Editing a nanobody against a Dyadobacter nucleotidyltransferase domain protein

The surface this nanobody covers, on a nucleotidyltransferase domain-containing protein from Dyadobacter, is built from helices, strands and loops. It offers a hydrophobic patch flanked by lysines and, nearby, a more polar stretch that includes a tryptophan.

Target sequence: MSNRKIPESVARLTEDFITHVDKLHGERLDKVILYGSYARGEERIDSDVDYLVILNDDEIRTFKEISNLSPVTFELSIQYSVSVSAIPVSKSKFMQEWSPLYHNVRNEGIVI

Starting nanobody: EVQLVESGGGLVQAGGSLRLSCVASGISLKDYALAWYRQPPGNERDWVATIWLDDTEYADSVKGRFTVSRDNAKNTLYLQMNSLEPEDTATYYCWDFNDEIWGQGTLVTVSS

Here is the predicted structure of the unmutated complex.
Amino acid sequence: MSNRKIPESVARLTEDFITHVDKLHGERLDKVILYGSYARGEERIDSDVDYLVILNDDEIRTFKEISNLSPVTFELSIQYSVSVSAIPVSKSKFMQEWSPLYHNVRNEGIVI
Amino acid sequence: EVQLVESGGGLVQAGGSLRLSCVASGISLKDYALAWYRQPPGNERDWVATIWLDDTEYADSVKGRFTVSRDNAKNTLYLQMNSLEPEDTATYYCWDFNDEIWGQGTLVTVSS
């Protein structure tokens, strides 16, 4: 995980994102992690703001959970004039599996 | 250079306990995703347990019997194995998800 701070440009967006997903998931929510160019400090004006939403469920239906997050990411994208991306994963799968995404999150991600 | 060295394997009677250690050098493991895998004789390497931040996950076959932990001061990953069964016989490896590095392994033999 990275020791970098959340960029000022997305600090309020990130606070709002956490508030929305906390309401949406409640006790299912484990962590939110900022990753990608904003987490690396390499963002450009057209960069996505990328969040990983880690859920306590043993298994999740990824497309269903993306659909559940879509109203949140859509609303915030409009409000902050930036593309917001959110990928839900189960904590169990994140901790067991390797993928290029999980590798990057583990190395560059900022825990919110 | 990152190195992982496992130790603590040996011969133990069924029902017994054993603690494995994995000492890392060249990095701090504090924020890393670290796992134990095991390779039973003549079989593939199977996931056993992962520790990431303050979270732990276990394979169903070891839940309640094995405990993964970390000592940051010693830069060491542990696997406490209780209520050992002959089916736990394997070479045990530590794995660093962040650097994608295996240790050399330590053999555990559980006799009936």

All structures here are computed rather than measured, as is each verdict on whether an edit strengthens, weakens or maintains binding.

At the start, the binder's CDR2 loop lays Trp52 on the hydrophobic patch and Thr50 against target Met95, while its CDR3 loop reaches target Trp98, Arg106 and Asn107. Each variant is made from, and compared with, the best design so far, called the template. Edits always refer to the binder.

The first variant combines p.Ile51Val and p.Thr56Asn, and computed binding goes down. Both CDR2 positions only graze target Met95, before and after, so the contacts do not explain the decline.

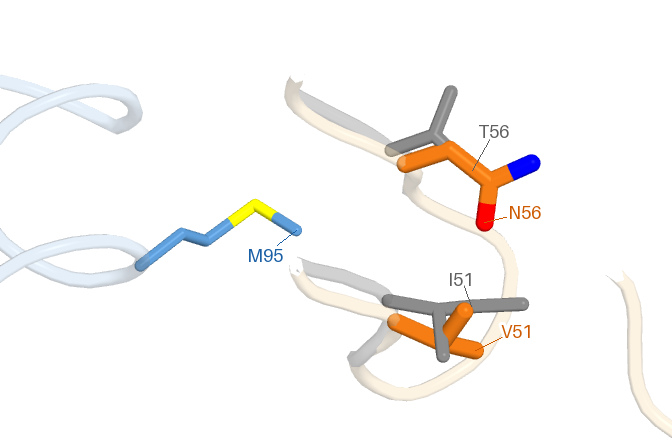
The p.Ile51Val and p.Thr56Asn edits near target Met95, with old side chains gray, new ones orange and target residues blue. Each close-up shows one of several predicted models, with close polar atoms joined by dashes; only those that persist from model to model count as bonds in the text.

The edit p.Tyr32His is favored by the calculation and enters the template. Neither ring at this CDR1 position keeps a steady contact with the target, but binder Phe97 now packs against target Trp98. The benefit may therefore be indirect, perhaps arising from how the loops settle.

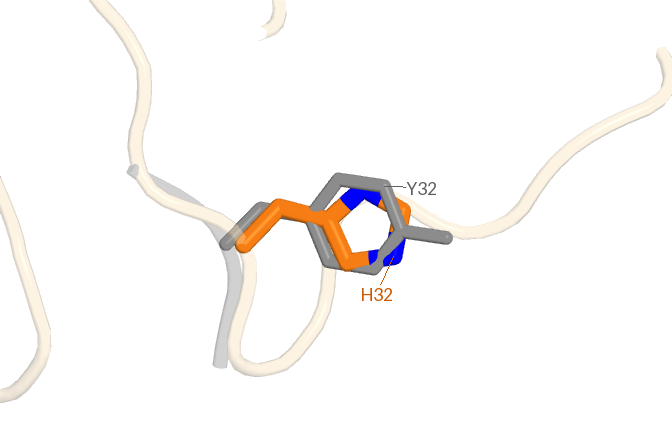
The p.Tyr32His edit, with no target residue near enough to draw.

With p.Asn98Lys, predicted affinity decreases. In CDR3, Asn98 hydrogen-bonds to target Asn107 and to the backbone of target Arg106, whereas lysine merely rests against Asn107. Contacts elsewhere also change, including loss of a backbone hydrogen bond between binder Asp31 and target Met1. A short amide seems to match these polar partners better than a long, flexible amine.

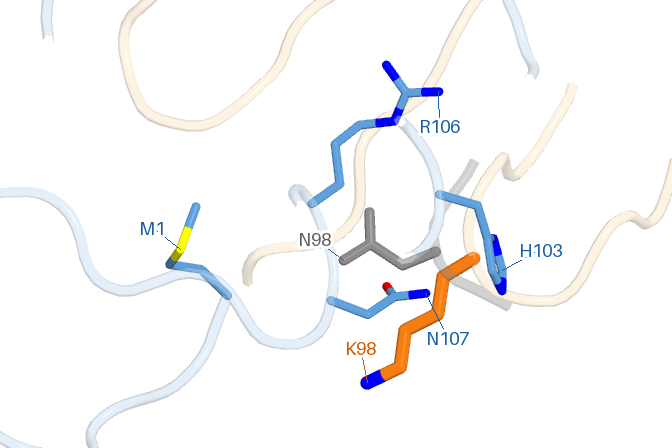
The p.Asn98Lys edit with target Met1, His103, Arg106 and Asn107.

Next door, p.Phe97Trp is predicted to boost binding. Phenylalanine lies against target Trp98 and Arg106; tryptophan keeps both and adds Gln96 and Glu97, while binder Leu53 picks up target Met1. The larger ring plausibly covers this surface more fully, and the template takes the edit.

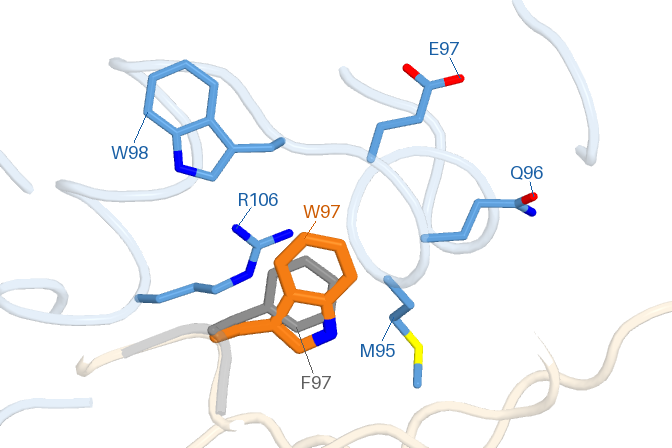
The p.Phe97Trp edit with target Met95, Gln96, Glu97, Trp98 and Arg106.

Computed binding falls sharply with p.Leu34Gln. This CDR1 position has no lasting target contact in either form, yet binder Leu53 loses target Lys31, binder Asp55 loses target Met95, and binder Asn98 loses its backbone hydrogen bond to target Asn107. Leucine may support the loops from inside the fold, where a polar side chain would fit poorly.

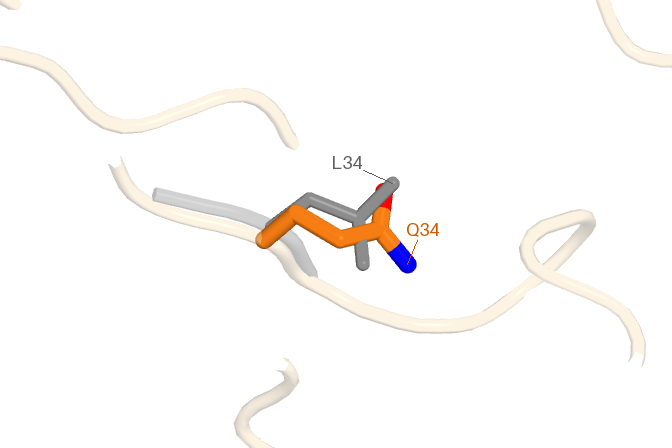
The p.Leu34Gln edit, with the old binder laid onto the new pose and no target residue in range.

The p.Trp52Leu variant is strongly disfavored by the calculation. Tryptophan spans target Met1, Lys31, Ile33, Ile54, Phe94 and Met95, but leucine reaches only Met95. The pose shifts, and neighboring CDR2 residues lose packing too. Hydrophobic character alone is apparently insufficient without the breadth of the indole ring.

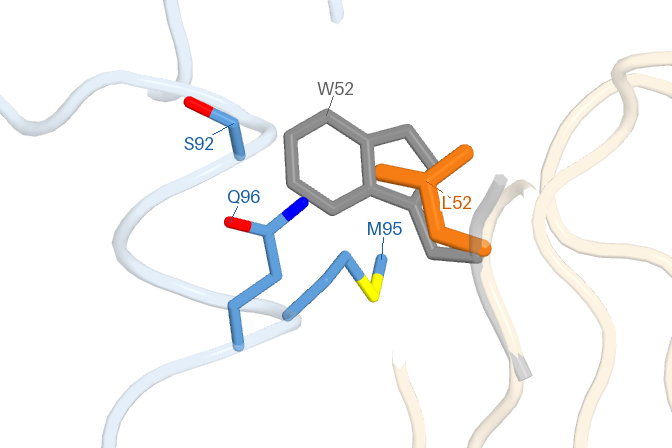
The p.Trp52Leu edit with target Ser92, Met95 and Gln96, the old binder overlaid on the new pose.

Predicted affinity decreases with p.Thr50Leu. Threonine both packs against target Met95 and hydrogen-bonds to its backbone. Leucine retains the packing but has no hydroxyl for the bond, and the binder sits differently, suggesting that this polar link helps position CDR2.

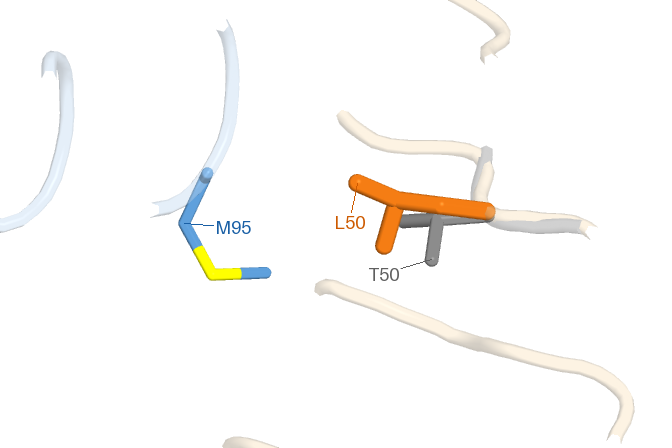
The p.Thr50Leu edit with target Met95, the old binder overlaid on the new pose.

The edit p.Leu53Phe is predicted to diminish binding. Leucine at this CDR2 position touches target Met1 and Lys31, whereas phenylalanine finds no stable partner and the pose changes. The rigid ring may not fit where the branched chain does.

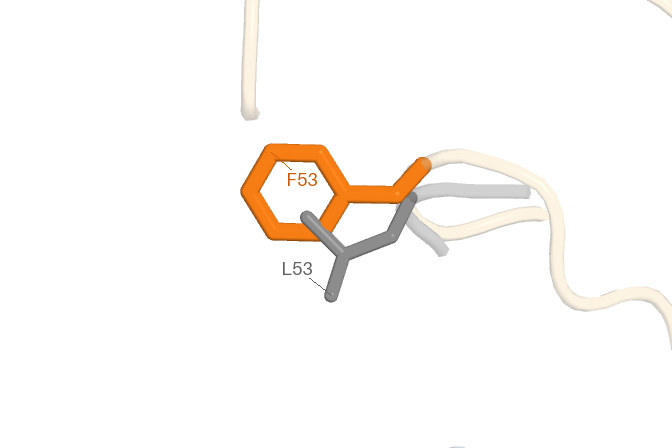
The p.Leu53Phe edit, with the old binder laid onto the new pose and no target residue in range.

Together, p.Ser28Thr and p.Glu57Ala leave computed binding about the same, and the template is unchanged. Position 28 in CDR1 makes no persistent contact either way. In CDR2, alanine keeps the glutamate's packing against target Met95 but gives up Ser92, a contact that appears dispensable, at least in this pairing.

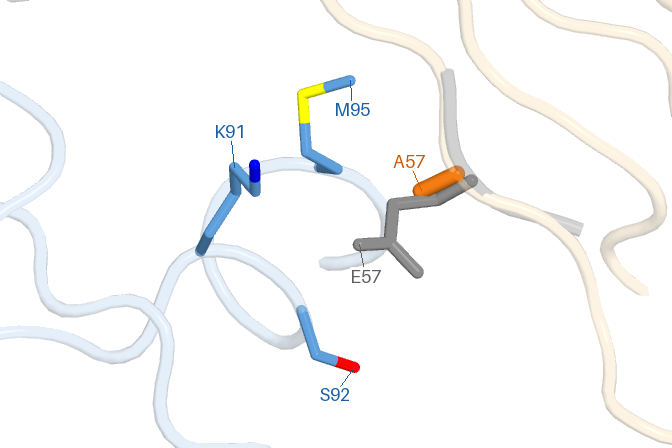
The p.Glu57Ala edit with target Lys91, Ser92 and Met95.

The calculation disfavors p.Thr50Gly. Removing the side chain takes away both the hydrogen bond and the packing at target Met95, and in the altered pose glycine only brushes target Phe63. Since leucine also fell short, excess bulk is unlikely to be the whole explanation at this position.

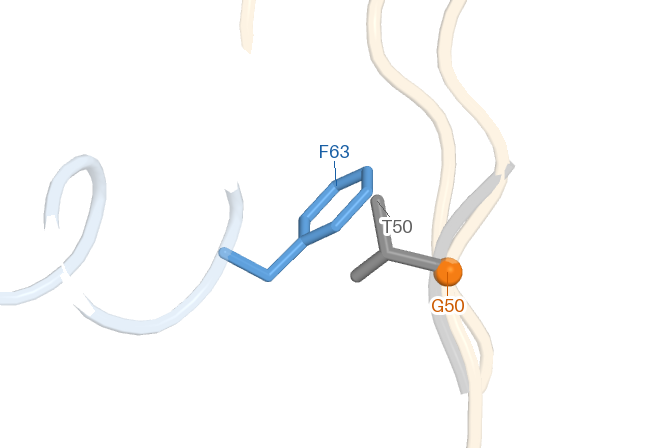
The p.Thr50Gly edit with target Phe63, the old binder overlaid on the new pose.

When p.Leu53Ile accompanies p.Glu100Leu, predicted affinity decreases steeply. Isoleucine trades packing against target Met1 and Lys31 for glancing contact with Lys31 and Val111. In CDR3, Leu100 still meets target His103 but cannot make the glutamate's hydrogen bond to target Trp98. The backbone bond from binder Asp31 to target Met1 also disappears. Either edit, or both, could be responsible.

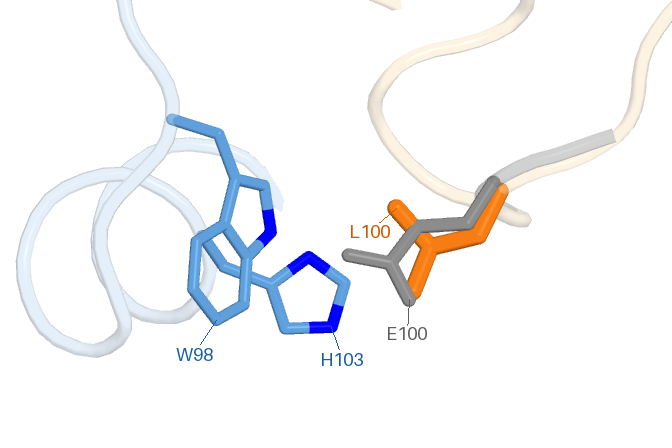
The p.Glu100Leu edit with target Trp98 and His103.

With p.Thr50Tyr, computed binding goes down markedly. Tyrosine lies against target Met95 and Arg106 in a different pose, without the bond to the Met95 backbone. It does carry a hydroxyl, but probably too far from the main chain to stand in for that of threonine.

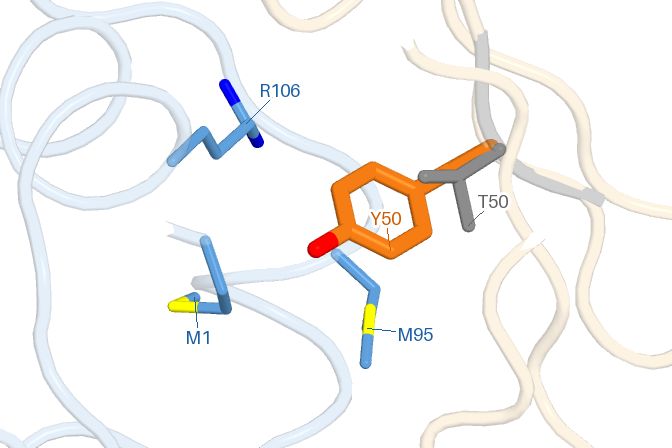
The p.Thr50Tyr edit with target Met1, Met95 and Arg106, the old binder overlaid on the new pose.

A variant carrying p.Trp97Phe and p.Glu100Arg is disfavored by the calculation. The smaller ring gives up target Gln96 and Glu97, and arginine packs against target Trp98 and His103 without the glutamate's hydrogen bond. The first edit reverses an earlier gain, though this pair alone cannot divide the cost between them.

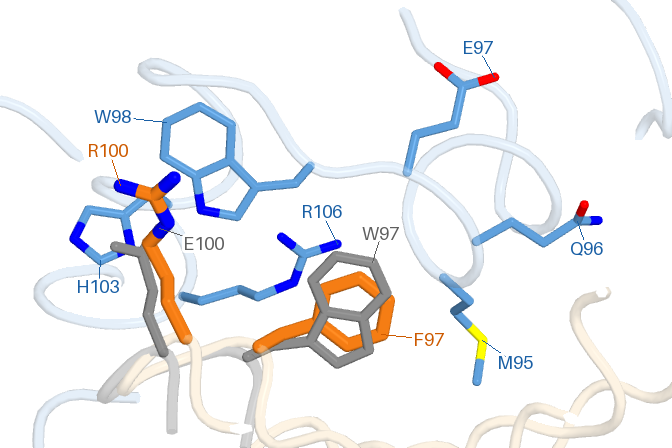
The p.Trp97Phe and p.Glu100Arg edits with target Met95, Gln96, Glu97, Trp98, His103 and Arg106.

For the CDR1 pair p.Lys30Glu and p.Asp31Asn, predicted affinity increases, and both join the template. Position 30 holds no steady contact before or after. Asn31 preserves the aspartate's backbone bond to target Met1, and now also packs against that residue and hydrogen-bonds to target Asn3. An amide can donate as well as accept hydrogen bonds, which may help here, but neither edit is tested alone.

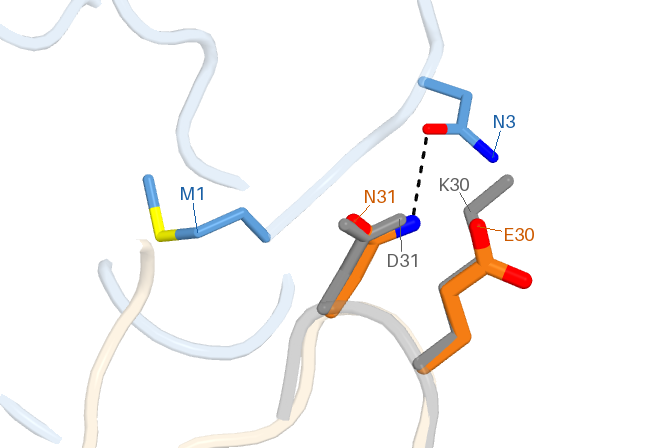
The p.Lys30Glu and p.Asp31Asn edits with target Met1 and Asn3.

On its own, p.Glu100Arg is predicted to diminish binding. Contact with target His103 persists, but packing replaces the hydrogen bond to target Trp98. A carboxylate can accept a bond from the indole NH, which the side chains of arginine and the earlier leucine cannot, so this site seems to prefer an acceptor.

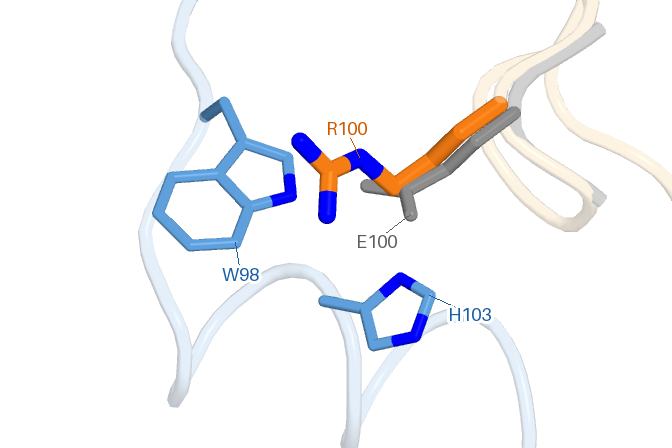
The p.Glu100Arg edit with target Trp98 and His103.

Combining p.Thr50Met with p.Asn98Asp sends computed binding far down. In a changed pose, methionine touches target Met95 and Arg106 but lacks the threonine's hydrogen bond. Aspartate leaves the asparagine's partners, target Arg106 and Asn107, for a salt bridge with target Lys91. The new ion pair apparently fails to make up for the lost bonds, although the share of each edit is unknown.

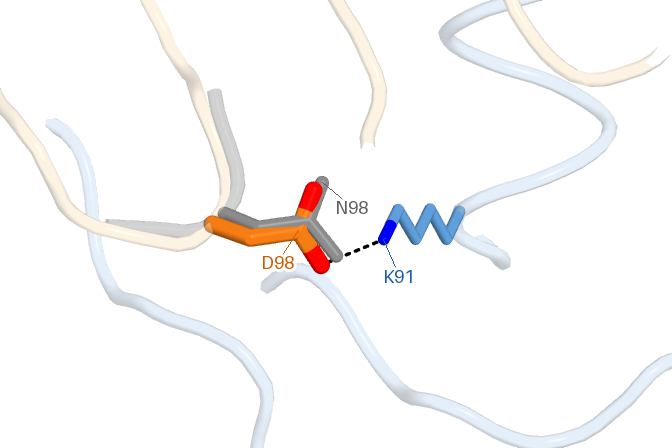
The p.Asn98Asp edit with target Lys91, the old binder overlaid on the new pose.

The best design overall carries p.Lys30Glu, p.Asp31Asn, p.Tyr32His and p.Phe97Trp. The calculation strongly favors it over the starting nanobody and models its interface with confidence.

Final sequence: EVQLVESGGGLVQAGGSLRLSCVASGISLENHALAWYRQPPGNERDWVATIWLDDTEYADSVKGRFTVSRDNAKNTLYLQMNSLEPEDTATYYCWDWNDEIWGQGTLVTVSS

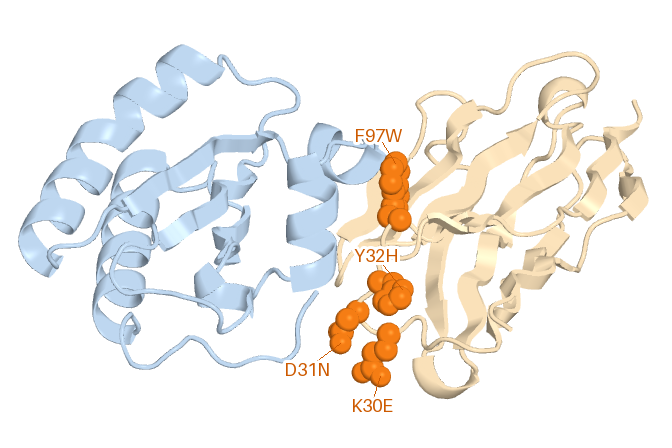
The final complex, with the target pale blue, the binder pale orange and side chains that differ from the start as orange spheres.

Against this target, the predictions favor broad aromatic rings supported by well-placed hydrogen bonds. Binder Trp52 covers the hydrophobic patch, and binder Trp97 covers target Gln96 through Trp98 along with Arg106. The preferred polar groups are the small hydroxyl of Thr50 for the target Met95 backbone, the amide of Asn98 for target Arg106 and Asn107, and the carboxylate of Glu100 for target Trp98. Leucine suits binder position 53, and CDR1 does best with His32 and the Glu30 and Asn31 pair. Binder Asp55 forms salt bridges with target Lys31 and Lys91, and framework Trp47 rests on target Gln96, though no variant tests either.

The predictions argue against shrinking the tryptophans at 52 and 97, trading those hydrogen bonds for packing alone, or placing phenylalanine at 53. They also favor keeping leucine over glutamine at binder position 34, even though it makes no steady contact with the target.